A protein surface crowded with arginine and lysine poses an awkward chemical problem. Each side chain ends in a positive charge, carried on a long, flexible, partly greasy stem, and a binder has to accommodate both. Our target, a single-stranded DNA-binding protein from an unclassified Nocardioides, offers such a site across a helix and a neighboring strand.

Target sequence: MSANTVRLVGRLSEAPAERVLPSDAVMCTFALVVDRLDTQLVSRQRVDVLPCVAWSGRVRRQARGWSAGDVIEISGALRKRFFRTKTGATGSRMEVEVATARRLRKVAA

Starting binder, a 94-residue minibinder: EHTIKIKAASFKLVGDKAYITISIDVDGKEYSYDFENVDAVEDEPGVYLVKGTIGNVTVTADLDENENELYIEVDYDGLVDSITIPLKDVEIIR

This is the structural model for those sequences.
């Protein structure tokens, strides 16, 4: 038995972006800014900026209505994506693949 | 400190017009809204989008026949709540 579940609540750093891949799949990307609750540590990093990706029509349609600063709740899974660098080396990054989302707060412009 | 919760919601689609009843609790007070005769716009095959506004309350609905779900979002002065309703509980009259 394995498990890979993520739940995040954070604010958008900017409006989500959509991209059509060569396969004709439509990809929605956004970054969630999530506060750290480190109250007693000497740490300069106050937030994590977590990259999110969504593929479903439902989530993509929701995301078209989101703006920078909106508070979003998502659930999904943590995914490791591999890629090639310009020098041919293999790089990787962690992303949250969003299964569901909803807006908790809209910010006034 | 401020809260919003959807307490009840209903949705009916008659042709290209939607009817939405929504009850919300905002900071312990209940409010009810009837959105009548609101245009339902087909965004893509099987997906209908509805948006209605009464005063400071905006409701949006995303009826997705392909996923068999209805998603409703209510916005009360920037406080947002949402609910997902299975399509079997939605009345559609063509």

Every structure here is computed, and each reported effect comes from a model's assessment of the interface, with nothing measured. Each mutant is compared with the current lead, initially the starting binder.

## Phenylalanine at position 73

We begin with phenylalanine in place of the binder's Glu73, which lies against the target's Arg103 and forms a salt bridge with it. The predicted outcome is a large loss of affinity. The model cannot place this mutant reliably, so we can only infer that the missing acid, the added bulk or both are responsible.

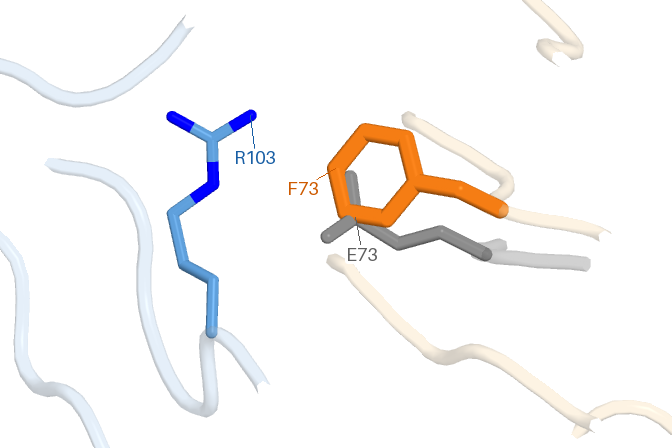
Phenylalanine in place of Glu73 near target Arg103, with the old side chain gray, the new one orange and target residues blue. In every panel, a dashed line is a polar contact in that particular model; the discussion ignores those that don't recur across predictions.

## Arginine at position 69

Next comes arginine in place of Glu69, which rests on the target's Arg58 and pairs with its charge. Benchmarked against the current lead, this mutant ranks lower for predicted binding. The new arginine still touches Arg58, but like charges now meet, and repulsion probably outweighs a new salt bridge from the binder's Glu67.

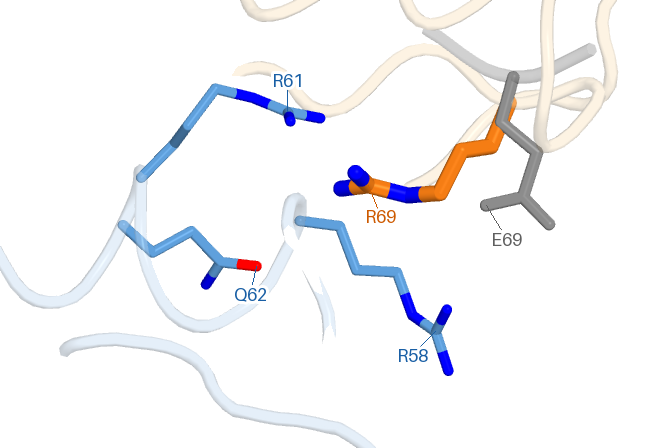
Arginine in place of Glu69, with target Arg58, Arg61 and Gln62.

## Arginine at position 44

The binder's Glu44 forms a salt bridge with the target's Arg61. With arginine in place of Glu44, the mutant is probably the weaker binder, according to the model. Positive charge now sits beside Arg61, apparently turning attraction into repulsion.

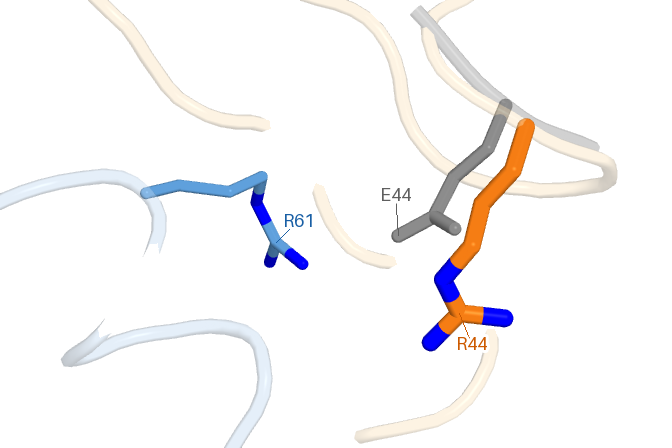
Arginine in place of Glu44, with target Arg61.

## Arginine at position 73

Here we have arginine in place of Glu73, the partner of the target's Arg103. Predicted binding deteriorates sharply, and no trustworthy arrangement of the complex emerges. Together with the phenylalanine result, this suggests that the acid helps anchor the interface.

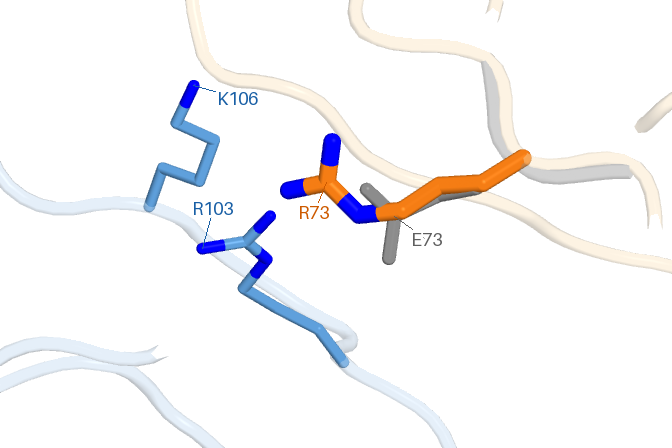
Arginine in place of Glu73, laid onto the earlier design's pose, with target Arg103 and Lys106.

## Asparagine at position 82

The binder's Ser82 only grazes the target's Arg102. With asparagine in place of Ser82, we can expect a roughly equivalent binder. The amide lies against Arg102 and hydrogen bonds to it and to the backbone of target Arg103, perhaps just replacing bonds to water. The lead keeps its serine.

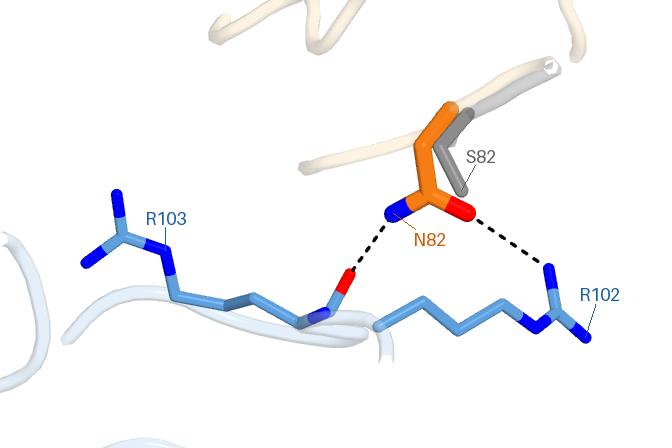
Asparagine in place of Ser82, with target Arg102 and Arg103.

## Tryptophan at position 78

Now consider tryptophan in place of Gly78, a loop residue whose backbone hydrogen bonds to that of the target's Lys106. The prediction is a gain of affinity, and this mutant becomes the current lead. The backbone bond survives, while the ring settles against target Arg105, Lys106 and Ala108. A broad aromatic face plausibly suits those long stems, which glycine could not cover.

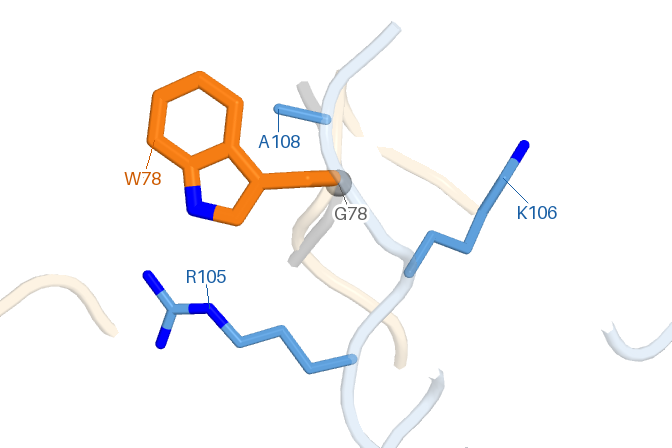
Tryptophan in place of Gly78, with target Arg105, Lys106 and Ala108.

## Proline at position 62

This mutant has proline in place of Asp62, a strand residue that touches the target's Arg61 and pairs with its charge. It ranks below the current lead for predicted binding. Proline keeps the contact but loses the salt bridge, although the binder's Asp43 gains one to Arg61. Proline also lacks a backbone NH and may disturb the strand.

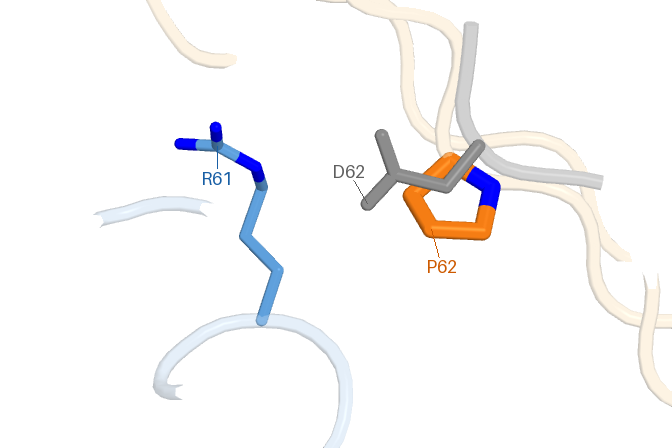
Proline in place of Asp62, with target Arg61.

## Aspartate at position 73

Aspartate in place of Glu73 shortens the acid facing the target's Arg103 by one carbon. The model calls this mutant the weaker binder. Asp73 makes no lasting contact with the target, so reach seems to matter as well as charge.

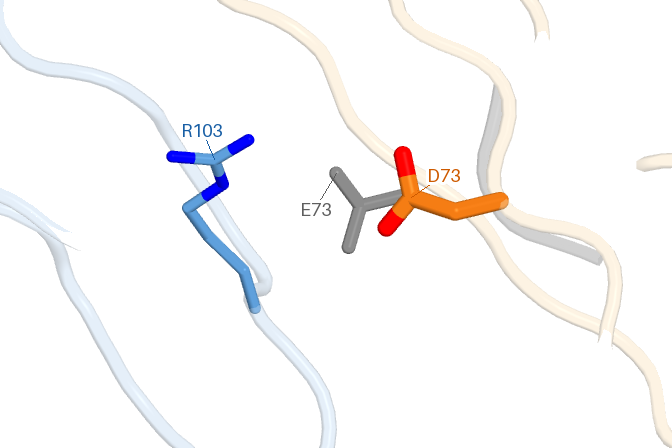
Aspartate in place of Glu73, with target Arg103.

## Serine at position 71

In the current lead, Tyr71 lies against the target's Arg58, Gln62 and Arg102 and hydrogen bonds to Gln62. With serine in place of Tyr71, predicted binding remains comparable. The ring's contacts vanish, but a new hydrogen bond to Arg58 may compensate. The lead is unchanged.

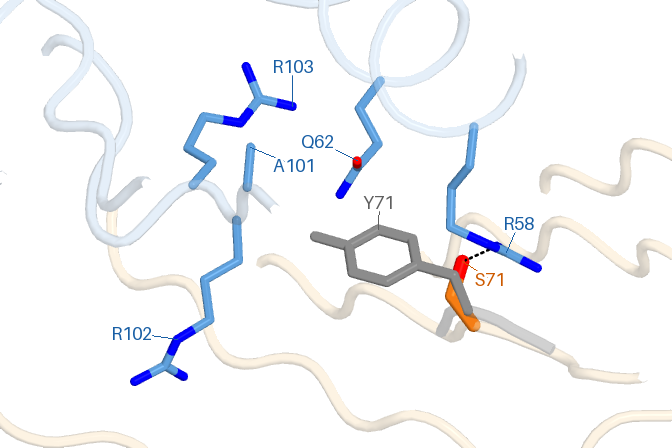
Serine in place of Tyr71, with target Arg58, Gln62, Ala101, Arg102 and Arg103.

## Glutamate at position 75

The binder's Asp75 touches the target's Lys106 and forms a salt bridge with it. Glutamate in place of Asp75 should give an equivalent binder, by the model's reckoning. The longer acid keeps Lys106 and also reaches target Arg103, perhaps adding little because Glu73 already serves that charge. Aspartate stays.

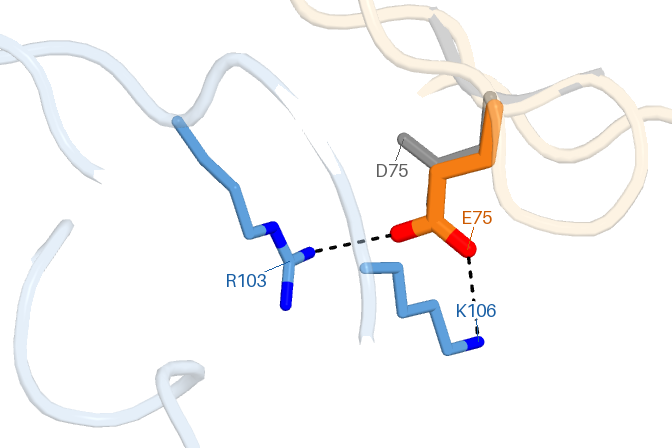
Glutamate in place of Asp75, with target Arg103 and Lys106.

## Arginine at position 71

Arginine in place of Tyr71 removes the ring lying among the target's Arg58, Gln62 and Arg102. The prediction is essentially no change in affinity, and the lead stands. The arginine preserves the contact and hydrogen bond with Gln62, which may help explain why positive charge is tolerated here.

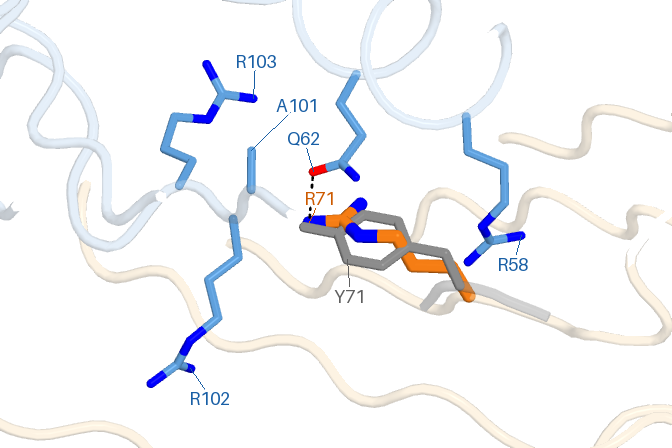
Arginine in place of Tyr71, with target Arg58, Gln62, Ala101, Arg102 and Arg103.

## Phenylalanine at position 71

Phenylalanine in place of Tyr71 removes just the hydroxyl, the group suited to hydrogen bonding with the target's Gln62. This mutant ranks higher for predicted binding and becomes the current lead, joining Phe71 to Trp78. The ring still contacts target Arg58, Gln62 and Arg102. Since tyrosine, serine and arginine perform alike, a nonpolar ring may win by providing cover without a polar group to strip of water.

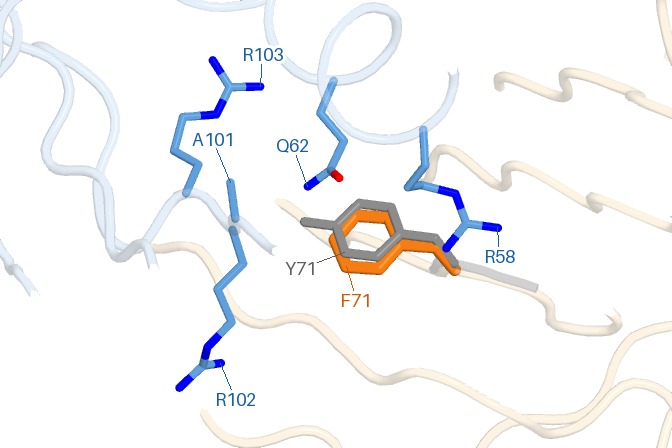
Phenylalanine in place of Tyr71, with target Arg58, Gln62, Ala101, Arg102 and Arg103.

## Arginine at position 54

The next mutation is arginine in place of Ile54, which has no persistent contact with the target. The mutant is computed to bind about as well as the current lead and is not kept. Arginine makes no lasting contact either, so its charge is probably too remote to matter.

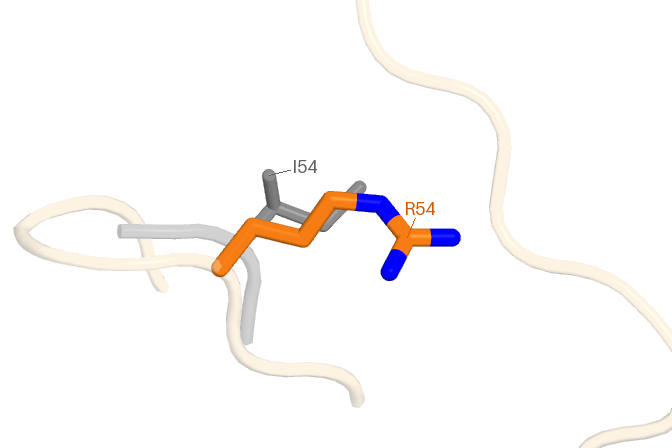
Arginine in place of Ile54, with no target residue close enough to be drawn.

## Aspartate at position 73, alongside Phe71

Aspartate in place of Glu73 returns, now in the lead carrying Phe71, where the glutamate still pairs with the target's Arg103. Predicted binding deteriorates. The shorter acid again seems to fall short, and several binder contacts with target Arg58 disappear. The binder's Asp75 picks up Arg103, apparently without making up the loss.

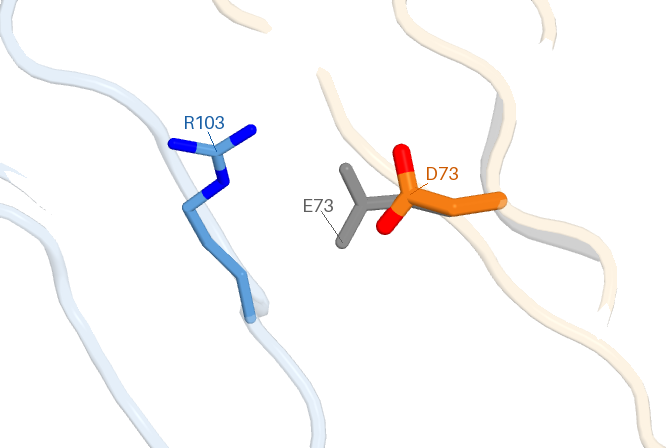
Aspartate in place of Glu73, with target Arg103.

## Alanine at position 80

The binder's Val80 lies along the target's Arg103, Leu104, Arg105 and Lys106. With alanine in place of Val80, the expectation is an equivalent binder. Alanine touches only Arg103 and Leu104, but a backbone hydrogen bond to Leu104 and a salt bridge from binder Asp75 to Arg103 may offset the lost bulk. Valine stays.

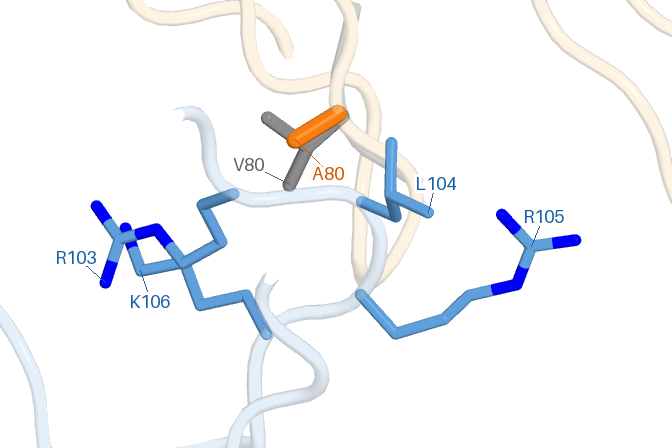
Alanine in place of Val80, with target Arg103, Leu104, Arg105 and Lys106.

## Glutamate at position 49

Here we have glutamate in place of Leu49, which just brushes the target's Arg61. The predicted outcome is a loss of affinity. Glu49 forms a salt bridge with Arg61, but the binder loses its bridge to target Arg64 and its backbone hydrogen bonds involving Arg58. Another acid may simply crowd those already around Arg61.

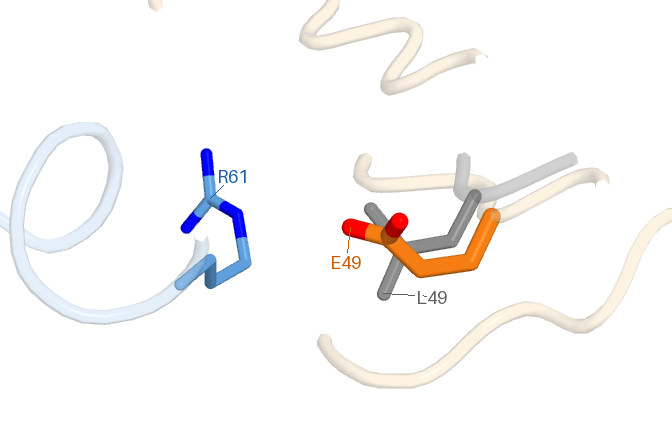
Glutamate in place of Leu49, with target Arg61.

## Serine at position 69

Serine in place of Glu69 replaces a residue that meets the target's Arg58 through packing, a salt bridge and a backbone hydrogen bond. The mutant ranks higher for predicted binding and becomes the current lead. Serine keeps the backbone bond and adds a side-chain hydrogen bond to Arg58. A small neutral group may fit better than either glutamate or arginine, particularly as the binder's Asp62 pairs with Arg58 in this mutant.

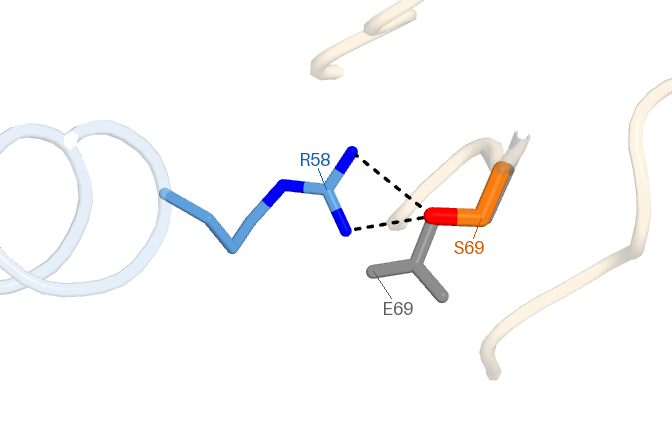
Serine in place of Glu69, with target Arg58.

## Serine at position 80

This mutant carries serine in place of Val80, which spans the target's strand from Arg103 to Lys106. The model rates it about as good a binder as the current lead, which stands. Like alanine, serine touches Arg103 and Leu104 and forms a backbone hydrogen bond with Leu104, suggesting that valine's bulk is dispensable.

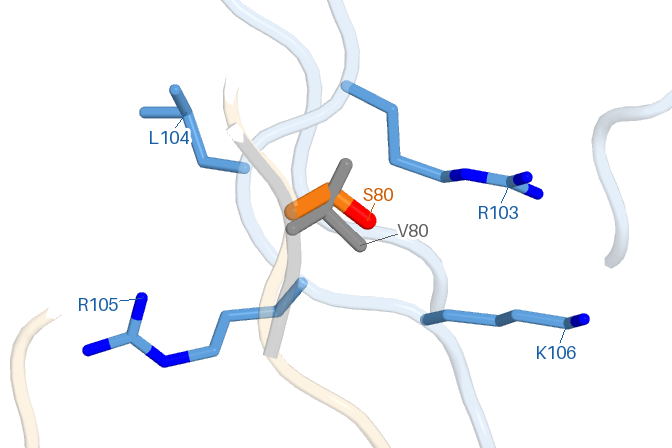
Serine in place of Val80, with target Arg103, Leu104, Arg105 and Lys106.

## Aspartate at position 47

The binder's Val47 rests against the target's Arg61. With aspartate in place of Val47, predicted binding deteriorates. Asp47 keeps the contact and forms a salt bridge with Arg61, but the binder's Glu44 loses its own. The mutation seems to trade one bridge for another while giving up a nonpolar surface.

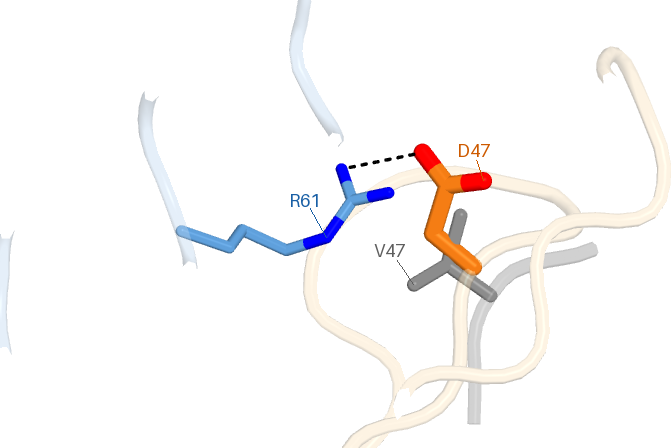
Aspartate in place of Val47, with target Arg61.

## What this target wants

The best design combines Ser69, Phe71 and Trp78. It is predicted to bind far better than the starting binder, with a confidently modelled interface.

Final sequence: EHTIKIKAASFKLVGDKAYITISIDVDGKEYSYDFENVDAVEDEPGVYLVKGTIGNVTVTADLDENENSLFIEVDYDWLVDSITIPLKDVEIIR

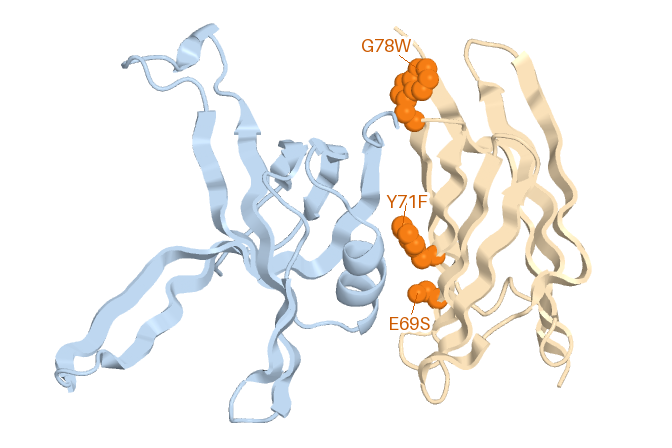
The whole final complex, with the target pale blue, the binder pale orange and the side chains that differ from the start as orange spheres.

The predictions favor well-placed acids. The binder's Glu73, facing target Arg103, is the most sensitive position tested and seems to need both its charge and its length. Binder Glu44, Asp62 and Asp64 meet target Arg61, while either acid at position 75 serves target Lys106.

Among those charges, the predictions favor aromatic cover: tryptophan at binder position 78 against target Arg105 and Lys106, and phenylalanine at 71 against target Arg58, Gln62 and Arg102. Binder position 69 does best with a small hydrogen bonding side chain for Arg58, and position 80 tolerates valine, alanine or serine.

They disfavor arginine at binder positions 44, 69 and 73, proline at 62, and extra acids at 47 and 49, where nonpolar side chains do better beside target Arg61. Even on so positive a surface, a new salt bridge does not guarantee stronger predicted binding.